Student: The target is a bacterial acyl carrier protein, with this sequence: MPGPSTTPDAAARPAGTPDRASVQSRTGERDRVLSDVVAMITEVIGPDELVGIDIGDDTSFQEDLEVESIEFVALSEQLMARYGAEVDFVGWMASMELDEIIALTVGDLVDFVVAPA

The starting minibinder is: RPPRSRVRRVNGLYEVEYVDPQGQTYYMYFDDNARLVRVEYIEDGRKVEITDPVLLEMYQIAARLYHYPIQLARQ

Backbone model:
């Protein structure tokens, strides 16, 4: 009778094949985080700077939004207030090379926020 | 439109002036080794120094963006 307790019945889903419900749940959370991040960026740099710009996953902080260093601090403070102190955007950037910072997108930040700590 | 920040050489330091969307002015000062010396903002016509060490560390880390452009411009 105890032989089934060693079976892989704890594997409700294969790790390499995400089911549709799991993908949609993470997409819904990610969409909410993206919306929150766009709102934070808008408050930090000002809505006048964003006229004619739709912020999305491939929007670059440096090349598209021209975010200044002090604005990254303000954004990092808002992220920590909303999602917790471990979501430290400025600290995350400290680990990056210059070419990574230049290429950094809003989608990269959203993925950082939704990732497990 | 004008940039939101300006960099200039002042009294042996690099001064970065930034004006936010609400009109708040900030000053960051860096030495020749790109080390943050002081951060100030203008409140009611007066300079107020930021002394919180956690916040100052965040400014130092973020300032890497200013250092790369300053260093490249000097080459």
């Amino acid at each position: 009778m105890p032989g089934p307790s060693t079976t892989p019945d704890a594997a409700a889903r294969p790790a390499g094949t995400p089911d549709r419900a799991s993908v949609q749940s993470r997409t819904g959370e990610r969409d909410r985080v993206l919306s929150d991040v766009v709102a934070m960026i808008t408050e930090v740099i000002g809505p006048d700077e964003l006229v004619g710009i739709d912020i999305g996953d491939d929007t670059s902080f440096q090349e598209d939004l021209e975010v200044e260093s002090i604005e990254f601090v303000a954004l990092s403070e808002q992220l920590m207030a909303r999602y917790g102190a471990e979501v430290d955007f400025v600290g995350w950037m400290a680990s990056m090379e210059l070419d990574e910072i230049i290429a950094l997108t809003v989608g990269d930040l959203v993925d950082f926020v939704v990732a497990p700590a | 439109r004008p940039p939101r920040s300006r960099v200039r050489r002042v009294n042996g330091l690099y001064e970065v002036e930034y004006v936010d969307p609400q009109g708040q002015t900030y000053y960051m000062y860096f030495d020749d080794n790109a080390r943050l010396v002081r951060v100030e903002y203008i409140e009611d016509g007066r300079k107020v120094e930021i002394t919180d060490p956690v916040l100052l560390e965040m400014y130092q880390i973020a300032a890497r963006l200013y250092h790369y452009p300053i260093q490249l411009a000097r080459q």

Tutor: Every structure and outcome here reflects how a computer model sees the interface, not a laboratory measurement.

Student: The first trial makes T25V, M58H and Y59L. On the binder's helix, M58 packs against target V73, M80 and V90, and Y59 against I70 and V73. T25, on a strand, has no steady contact.

Tutor: This is predicted to bind better and becomes the incumbent. H58 keeps target V73 and V90 but loses M80, L59 keeps the tyrosine's partners, and V25 stays clear. The contacts don't explain the gain.

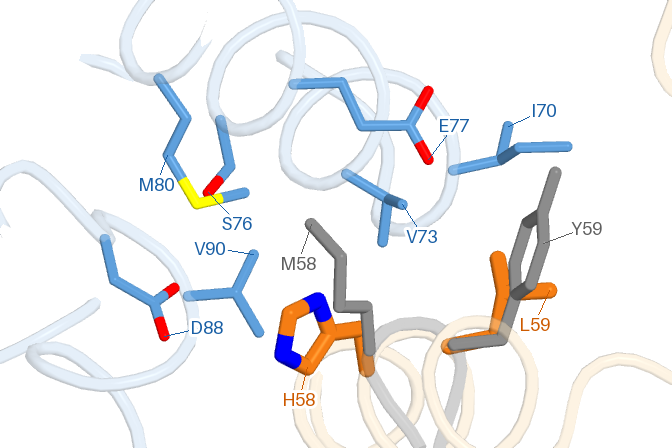
M58H and Y59L near target I70, V73, M80 and V90, with old side chains gray, new ones orange and target residues blue. The close-ups each come from a single predicted structure, whose polar contacts are dashed; only those that persist from model to model count as bonds in the text.

Student: What about I61L, L65Y and Y66H? Binder I61 touches target V90 and A94, L65 touches Q62, F72 and I101, and Y66 hydrogen-bonds to E68 and rests on S69.

Tutor: Predicted affinity is about unchanged, so the incumbent stays. L61 keeps its partners, Y65 trades target Q62 and F72 for a backbone hydrogen bond at A94, and H66 merely grazes S69. New contacts from binder R4 may help offset the losses.

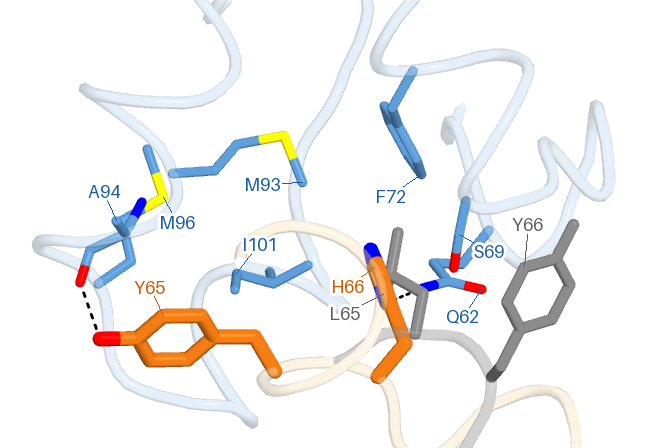
L65Y and Y66H near target S69, F72 and A94, with the old binder overlaid on the new pose.

Student: Next come Y18T, M28I and L59Y. All three old residues touch target I70; Y18 also packs on and hydrogen-bonds to E71, and L59 touches V73.

Tutor: It falls far behind in the prediction, with no reliable pose. The starting design already had Y59, so I suspect the strand mutations, especially the replacement of a long aromatic with a short threonine.

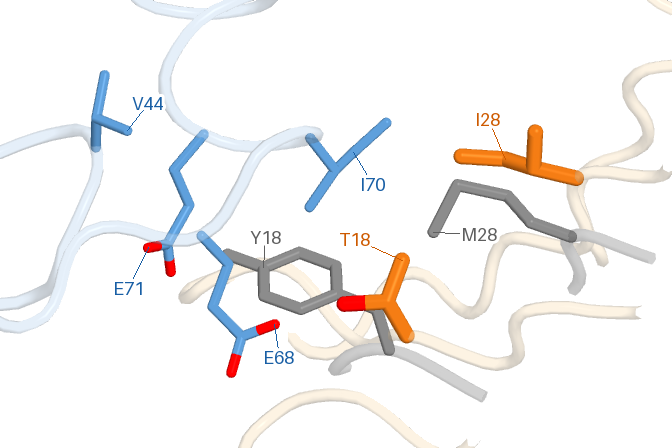
Y18T and M28I near target I70 and E71.

Student: And R4H, Y18F and L65A? Binder R4, in a loop, forms salt bridges with target E49 and E71. Y18 hydrogen-bonds to E71, and L65 lies against Q62, F72 and I101.

Tutor: These are expected to reduce affinity greatly. H4 loses the salt bridges, F18 packs but has no hydroxyl for target E71, and A65 hardly reaches the surface. Histidine, shorter and mostly neutral, probably replaces arginine poorly on this acidic patch, though any of the losses could matter.

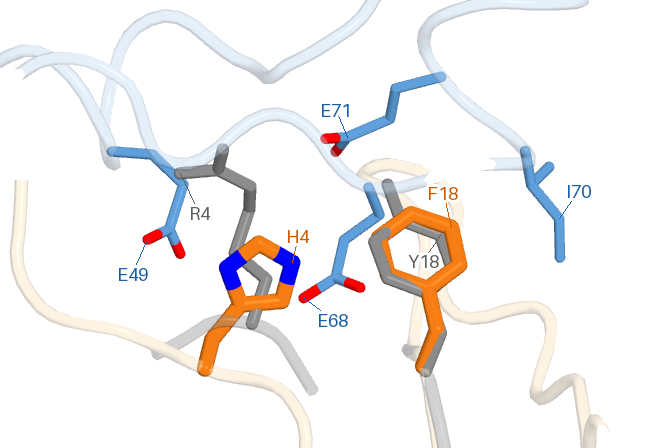
R4H and Y18F near target E49 and E71, with the old binder overlaid on the new pose.

Student: How about R1Y, P3N and Y26E? Binder R1 forms a salt bridge with target E49, P3 brushes E68, and Y26 packs on I70.

Tutor: The variant is predicted to bind far worse and finds no trustworthy pose. Removing a positive charge and adding a negative one plausibly suits such an acidic target badly.

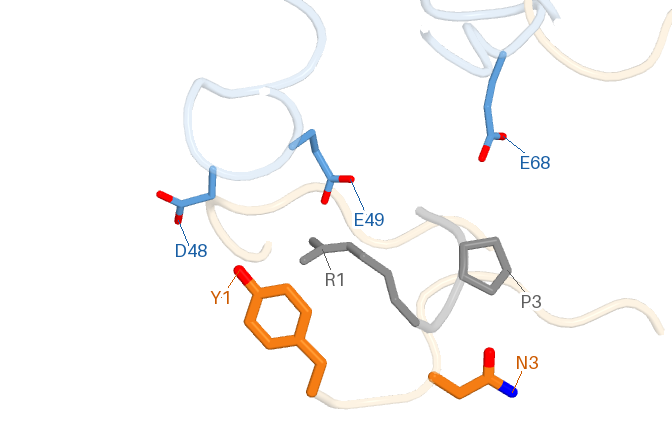
R1Y and P3N near target E49 and E68, with the variant placed on the earlier pose.

Student: Then H58M, L59Y and P69E. Binder H58 touches target V73 and V90, L59 touches I70 and V73, and P69 has no stable partner.

Tutor: This comes out far ahead in the prediction and is the new incumbent. M58 settles among target F72, V73, S76, F89 and V90, Y59 covers I70 and V73, and binder E69 hydrogen-bonds to target S69. Flexible methionine seems to suit that greasy patch. Still, M58 and Y59 only restore the starting residues, so losing a proline that can distort the helix may matter too.

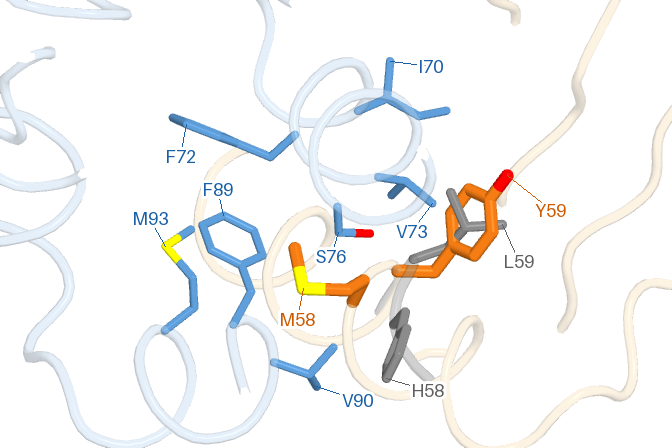
H58M and L59Y near target I70, F72, V73, F89 and V90.

Student: What do S5A, E57L and R64F do? Binder S5 hydrogen-bonds to target E68, E57 leans on V90, and R64 on L98.

Tutor: A large drop in affinity is expected, and no pose is dependable. Alanine lacks serine's hydroxyl for target E68, and another positive charge is gone, but the causes can't be separated.

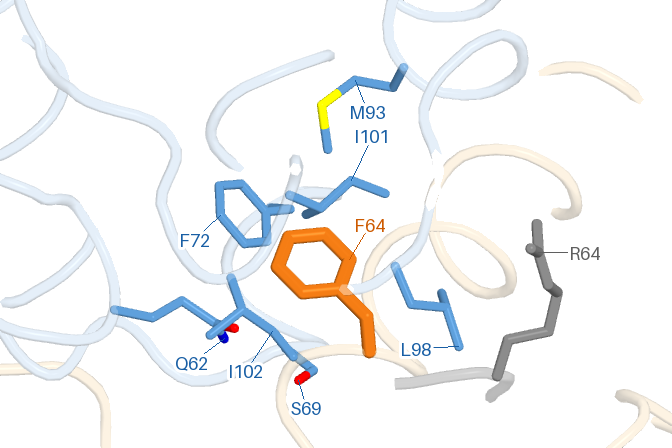
R64F near target L98 and I101, with the variant placed on the earlier pose.

Student: Consider V54M, I61Y and E69Y. Binder V54 touches target M80, I61 touches M93 and A94, and E69 bonds to S69.

Tutor: The prediction puts it far behind. M54 shifts to target V90, Y61 adds a backbone hydrogen bond at A94, and Y69 barely makes contact. Binder R64, L65 and Y66 each lose an interaction, suggesting that the added bulk unseats the helix.

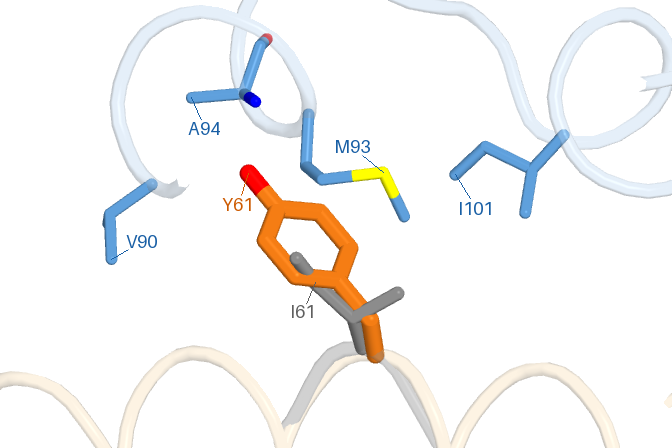
I61Y near target M93 and A94.

Student: And R1N, Y26I and Y66L? Binder R1 touches target E49 and E66, and Y26 now only grazes I70. Y66 packs on S69 and I70 and hydrogen-bonds to E68 and the I70 backbone.

Tutor: That is predicted to bind worse. N1 hydrogen-bonds to target E49 but leaves E66, I26 remains peripheral, and L66 only skims S69. Losing the tyrosine's reach or the arginine's charge could account for it.

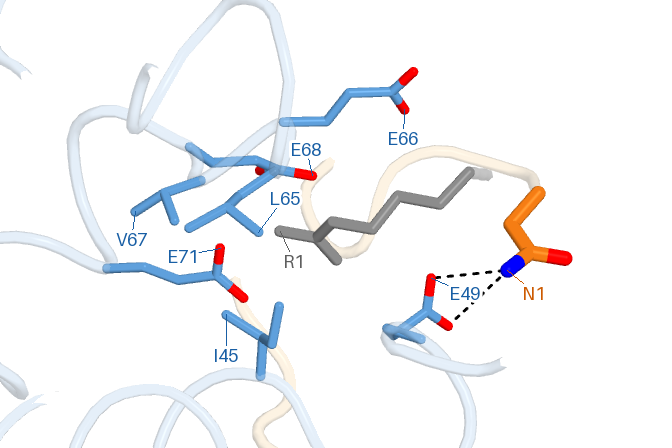
R1N near target E49 and E66.

Student: Now Y18H, E57F and I61Y. Binder Y18 holds target I70 and E71, E57 touches V90, and I61 touches M93 and A94.

Tutor: Expect a large reduction in affinity. F57 and Y61 keep those partners, and Y61 adds a backbone hydrogen bond, but H18 lets go of target E71 and binder R4 loses its salt bridge to E49. The hold on the acidic patch appears to loosen.

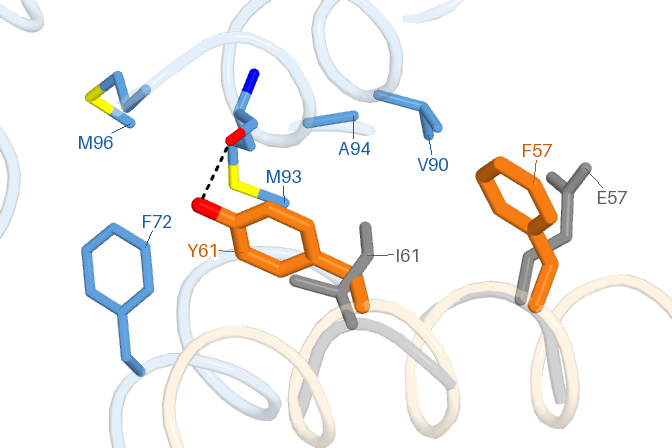
I61Y and E57F near target V90, M93 and A94, with the old binder overlaid on the new pose.

Student: What of V54L, Y59N and E69Y? The old residues meet target M80, the I70 and V73 pair, and S69, respectively.

Tutor: It lands far behind in the prediction, without a credible pose. Small, polar asparagine probably covers target I70 and V73 poorly, although E69Y also appeared in an earlier losing trial.

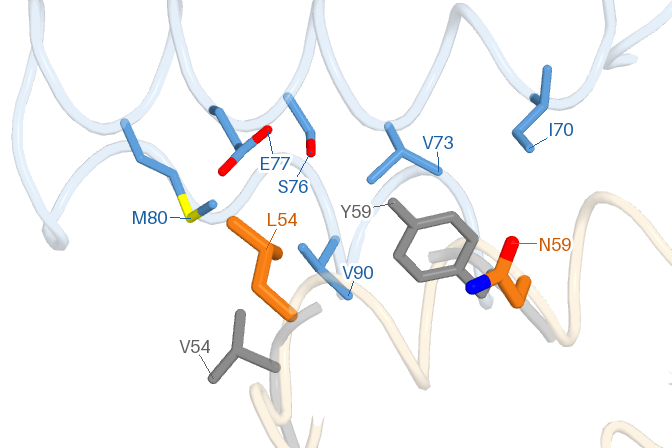
V54L and Y59N near target I70, V73 and M80, with the variant placed on the earlier pose.

Student: Take L55G, R64Q and Y66F. Binder L55 rests on target E77 and R64 on L98, while Y66 bonds to E68 and I70.

Tutor: Binding is predicted to be much worse. G55 and F66 have no steady contacts, Q64 has only faint ones, and binder R4 loses its salt bridge to target E71. The missing hydroxyl may contribute, and glycine tends to destabilize helices.

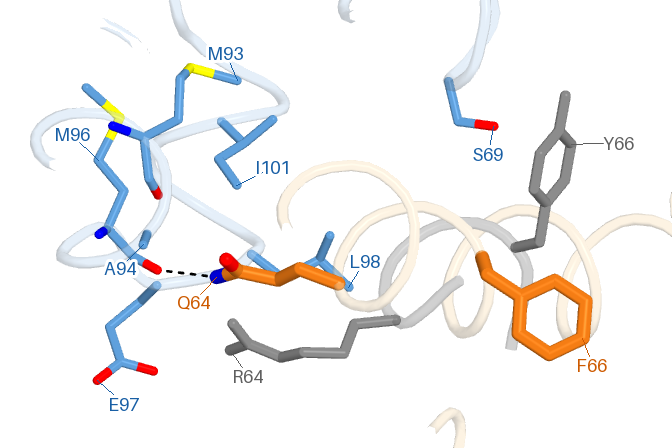
Y66F and R64Q near target S69, L98 and I101.

Student: How do V54E, A62V and E69F fare? Binder V54 touches target M80, while A62 and E69 both meet target S69.

Tutor: The prediction is roughly level, and the incumbent stays. E54 adds target V90 but sits near the like-charged D88, V62 adds I70, and F69 packs on I102. Binder Y66 loses its bond to target E68, so gains and losses may cancel.

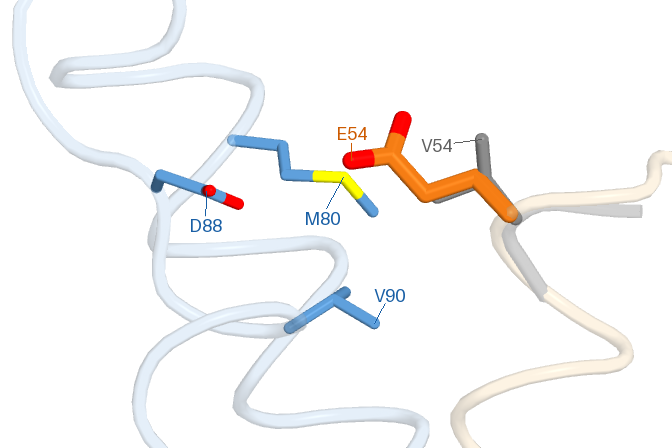
V54E near target M80, D88 and V90.

Student: Next are L55F, R64A and E69D. Binder L55 touches target E77, R64 touches L98, and E69 bonds to S69.

Tutor: These are expected to reduce affinity sharply. F55 keeps target E77, but A64 and D69 lose contact, probably because they are too short. Binder M58 also slips off target F72.

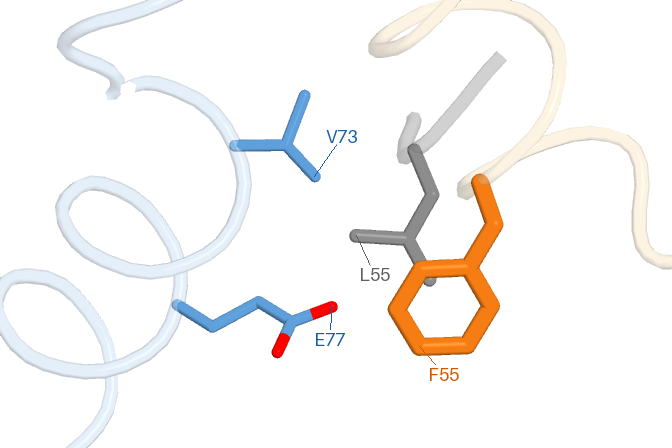
L55F near target V73 and E77.

Student: And A62L, L65I and E69K? Binder A62 and E69 meet target S69, and L65 nestles among S69, F72, L98, I101 and I102.

Tutor: Together they are predicted to bind far worse. L62 adds target I70, and K69 hydrogen-bonds to Q62 and S69, but I65 retains only I101 and I102. Isoleucine branches closer to the backbone and may fit this hollow less well than leucine.

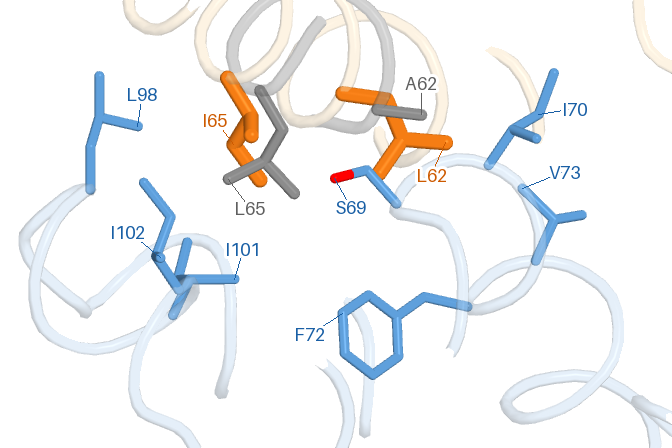
L65I and A62L near target S69, F72, L98, I101 and I102.

Student: What about P3E, Y26Q and Y59M? Binder P3 and Y26 lightly touch target E68 and I70, respectively, and Y59 covers I70 and V73.

Tutor: This comes out behind in the prediction. E3 makes no steady contact, Q26 stays marginal, and M59 keeps only target V73. Less cover on I70, or extra negative charge near the acidic patch, may be responsible.

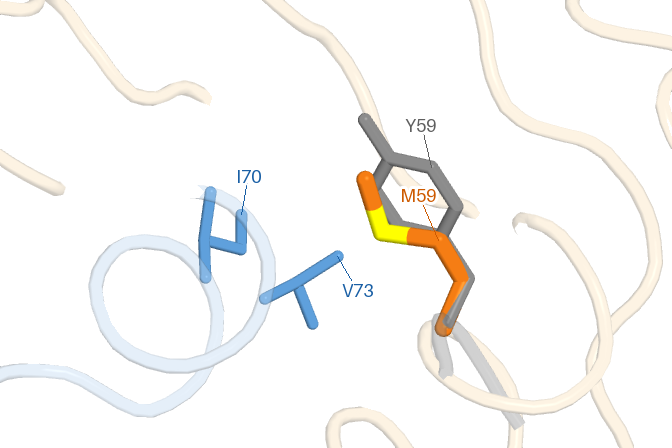
Y59M near target I70 and V73.

Student: Then Y18L, P21V and A62Y. Binder Y18 holds target I70 and E71, P21 lies on I45 and G46, and A62 on S69.

Tutor: Predicted binding is far worse. Y62 reaches target F72, V73 and M93 and hydrogen-bonds to S76, yet L18 loses E71, V21 loses G46, and binder R4 loses its salt bridge to E49. The new helix contacts apparently cannot make up for losses elsewhere.

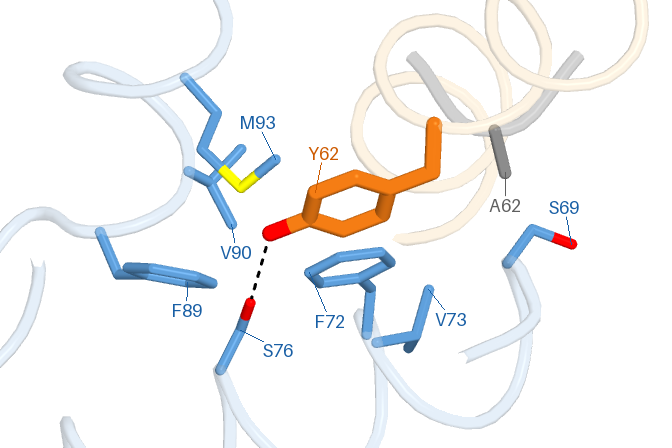
A62Y near target F72, V73, S76 and M93.

Student: And Q22Y, M28I and E69H? Binder Q22, in a loop, brushes target E43, M28 packs on I70, and E69 bonds to S69.

Tutor: No real change in affinity is expected, so the incumbent stays. Y22 hydrogen-bonds to target E43, I28 keeps I70, and H69 trades S69 for Q62 and I102. Tolerance of M28I here points toward Y18T as the likelier problem in their shared trial.

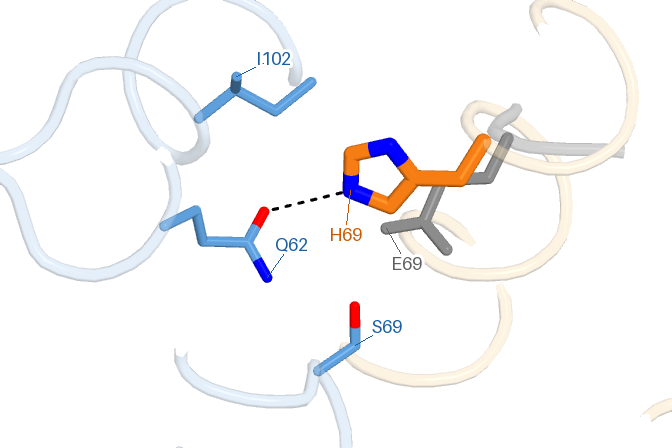
E69H near target Q62, S69 and I102.

Student: Which design is best overall?

Tutor: The one from the sixth trial, predicted to bind far better than the start. Its only net mutations are T25V and P69E, neither tried alone: RPPRSRVRRVNGLYEVEYVDPQGQVYYMYFDDNARLVRVEYIEDGRKVEITDPVLLEMYQIAARLYHYEIQLARQ

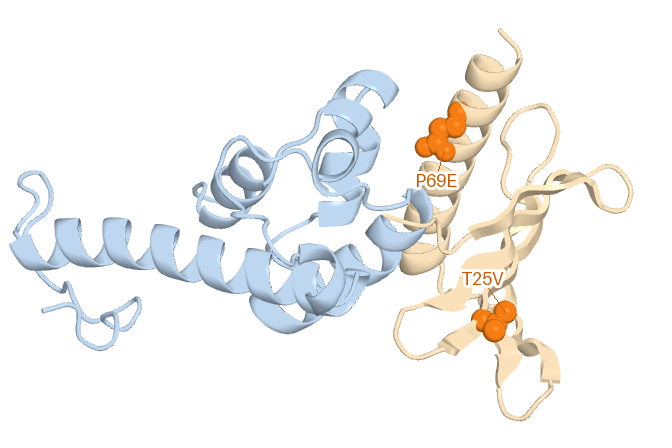
The final complex, with the target pale blue, the binder pale orange and side chains that differ from the start as orange spheres.

Student: So what does this target want from a binder?

Tutor: The predictions favor a nonpolar helix face. That means methionine at binder position 58 against target F72, V73, F89 and V90, tyrosine or perhaps leucine at 59 over I70 and V73, an aliphatic residue at 61, a small one at 62, and leucine at 65 against F72, L98 and I101.

For the target's acidic E49, E68 and E71, they favor positive charges and hydrogen-bond donors: binder R1, R4, S5, Y18 and, less strictly, Y66. Binder position 69 does well with glutamate, but phenylalanine and histidine appear in level designs, so its bond to target S69 seems dispensable.

The predictions disfavor variants that replace Y18, remove the arginines at 1, 4 or 64, put tyrosine at 61, bring bulk to 62, or add acid to the binder's first loop. Since the mutations always come in groups, each of these preferences is an inference.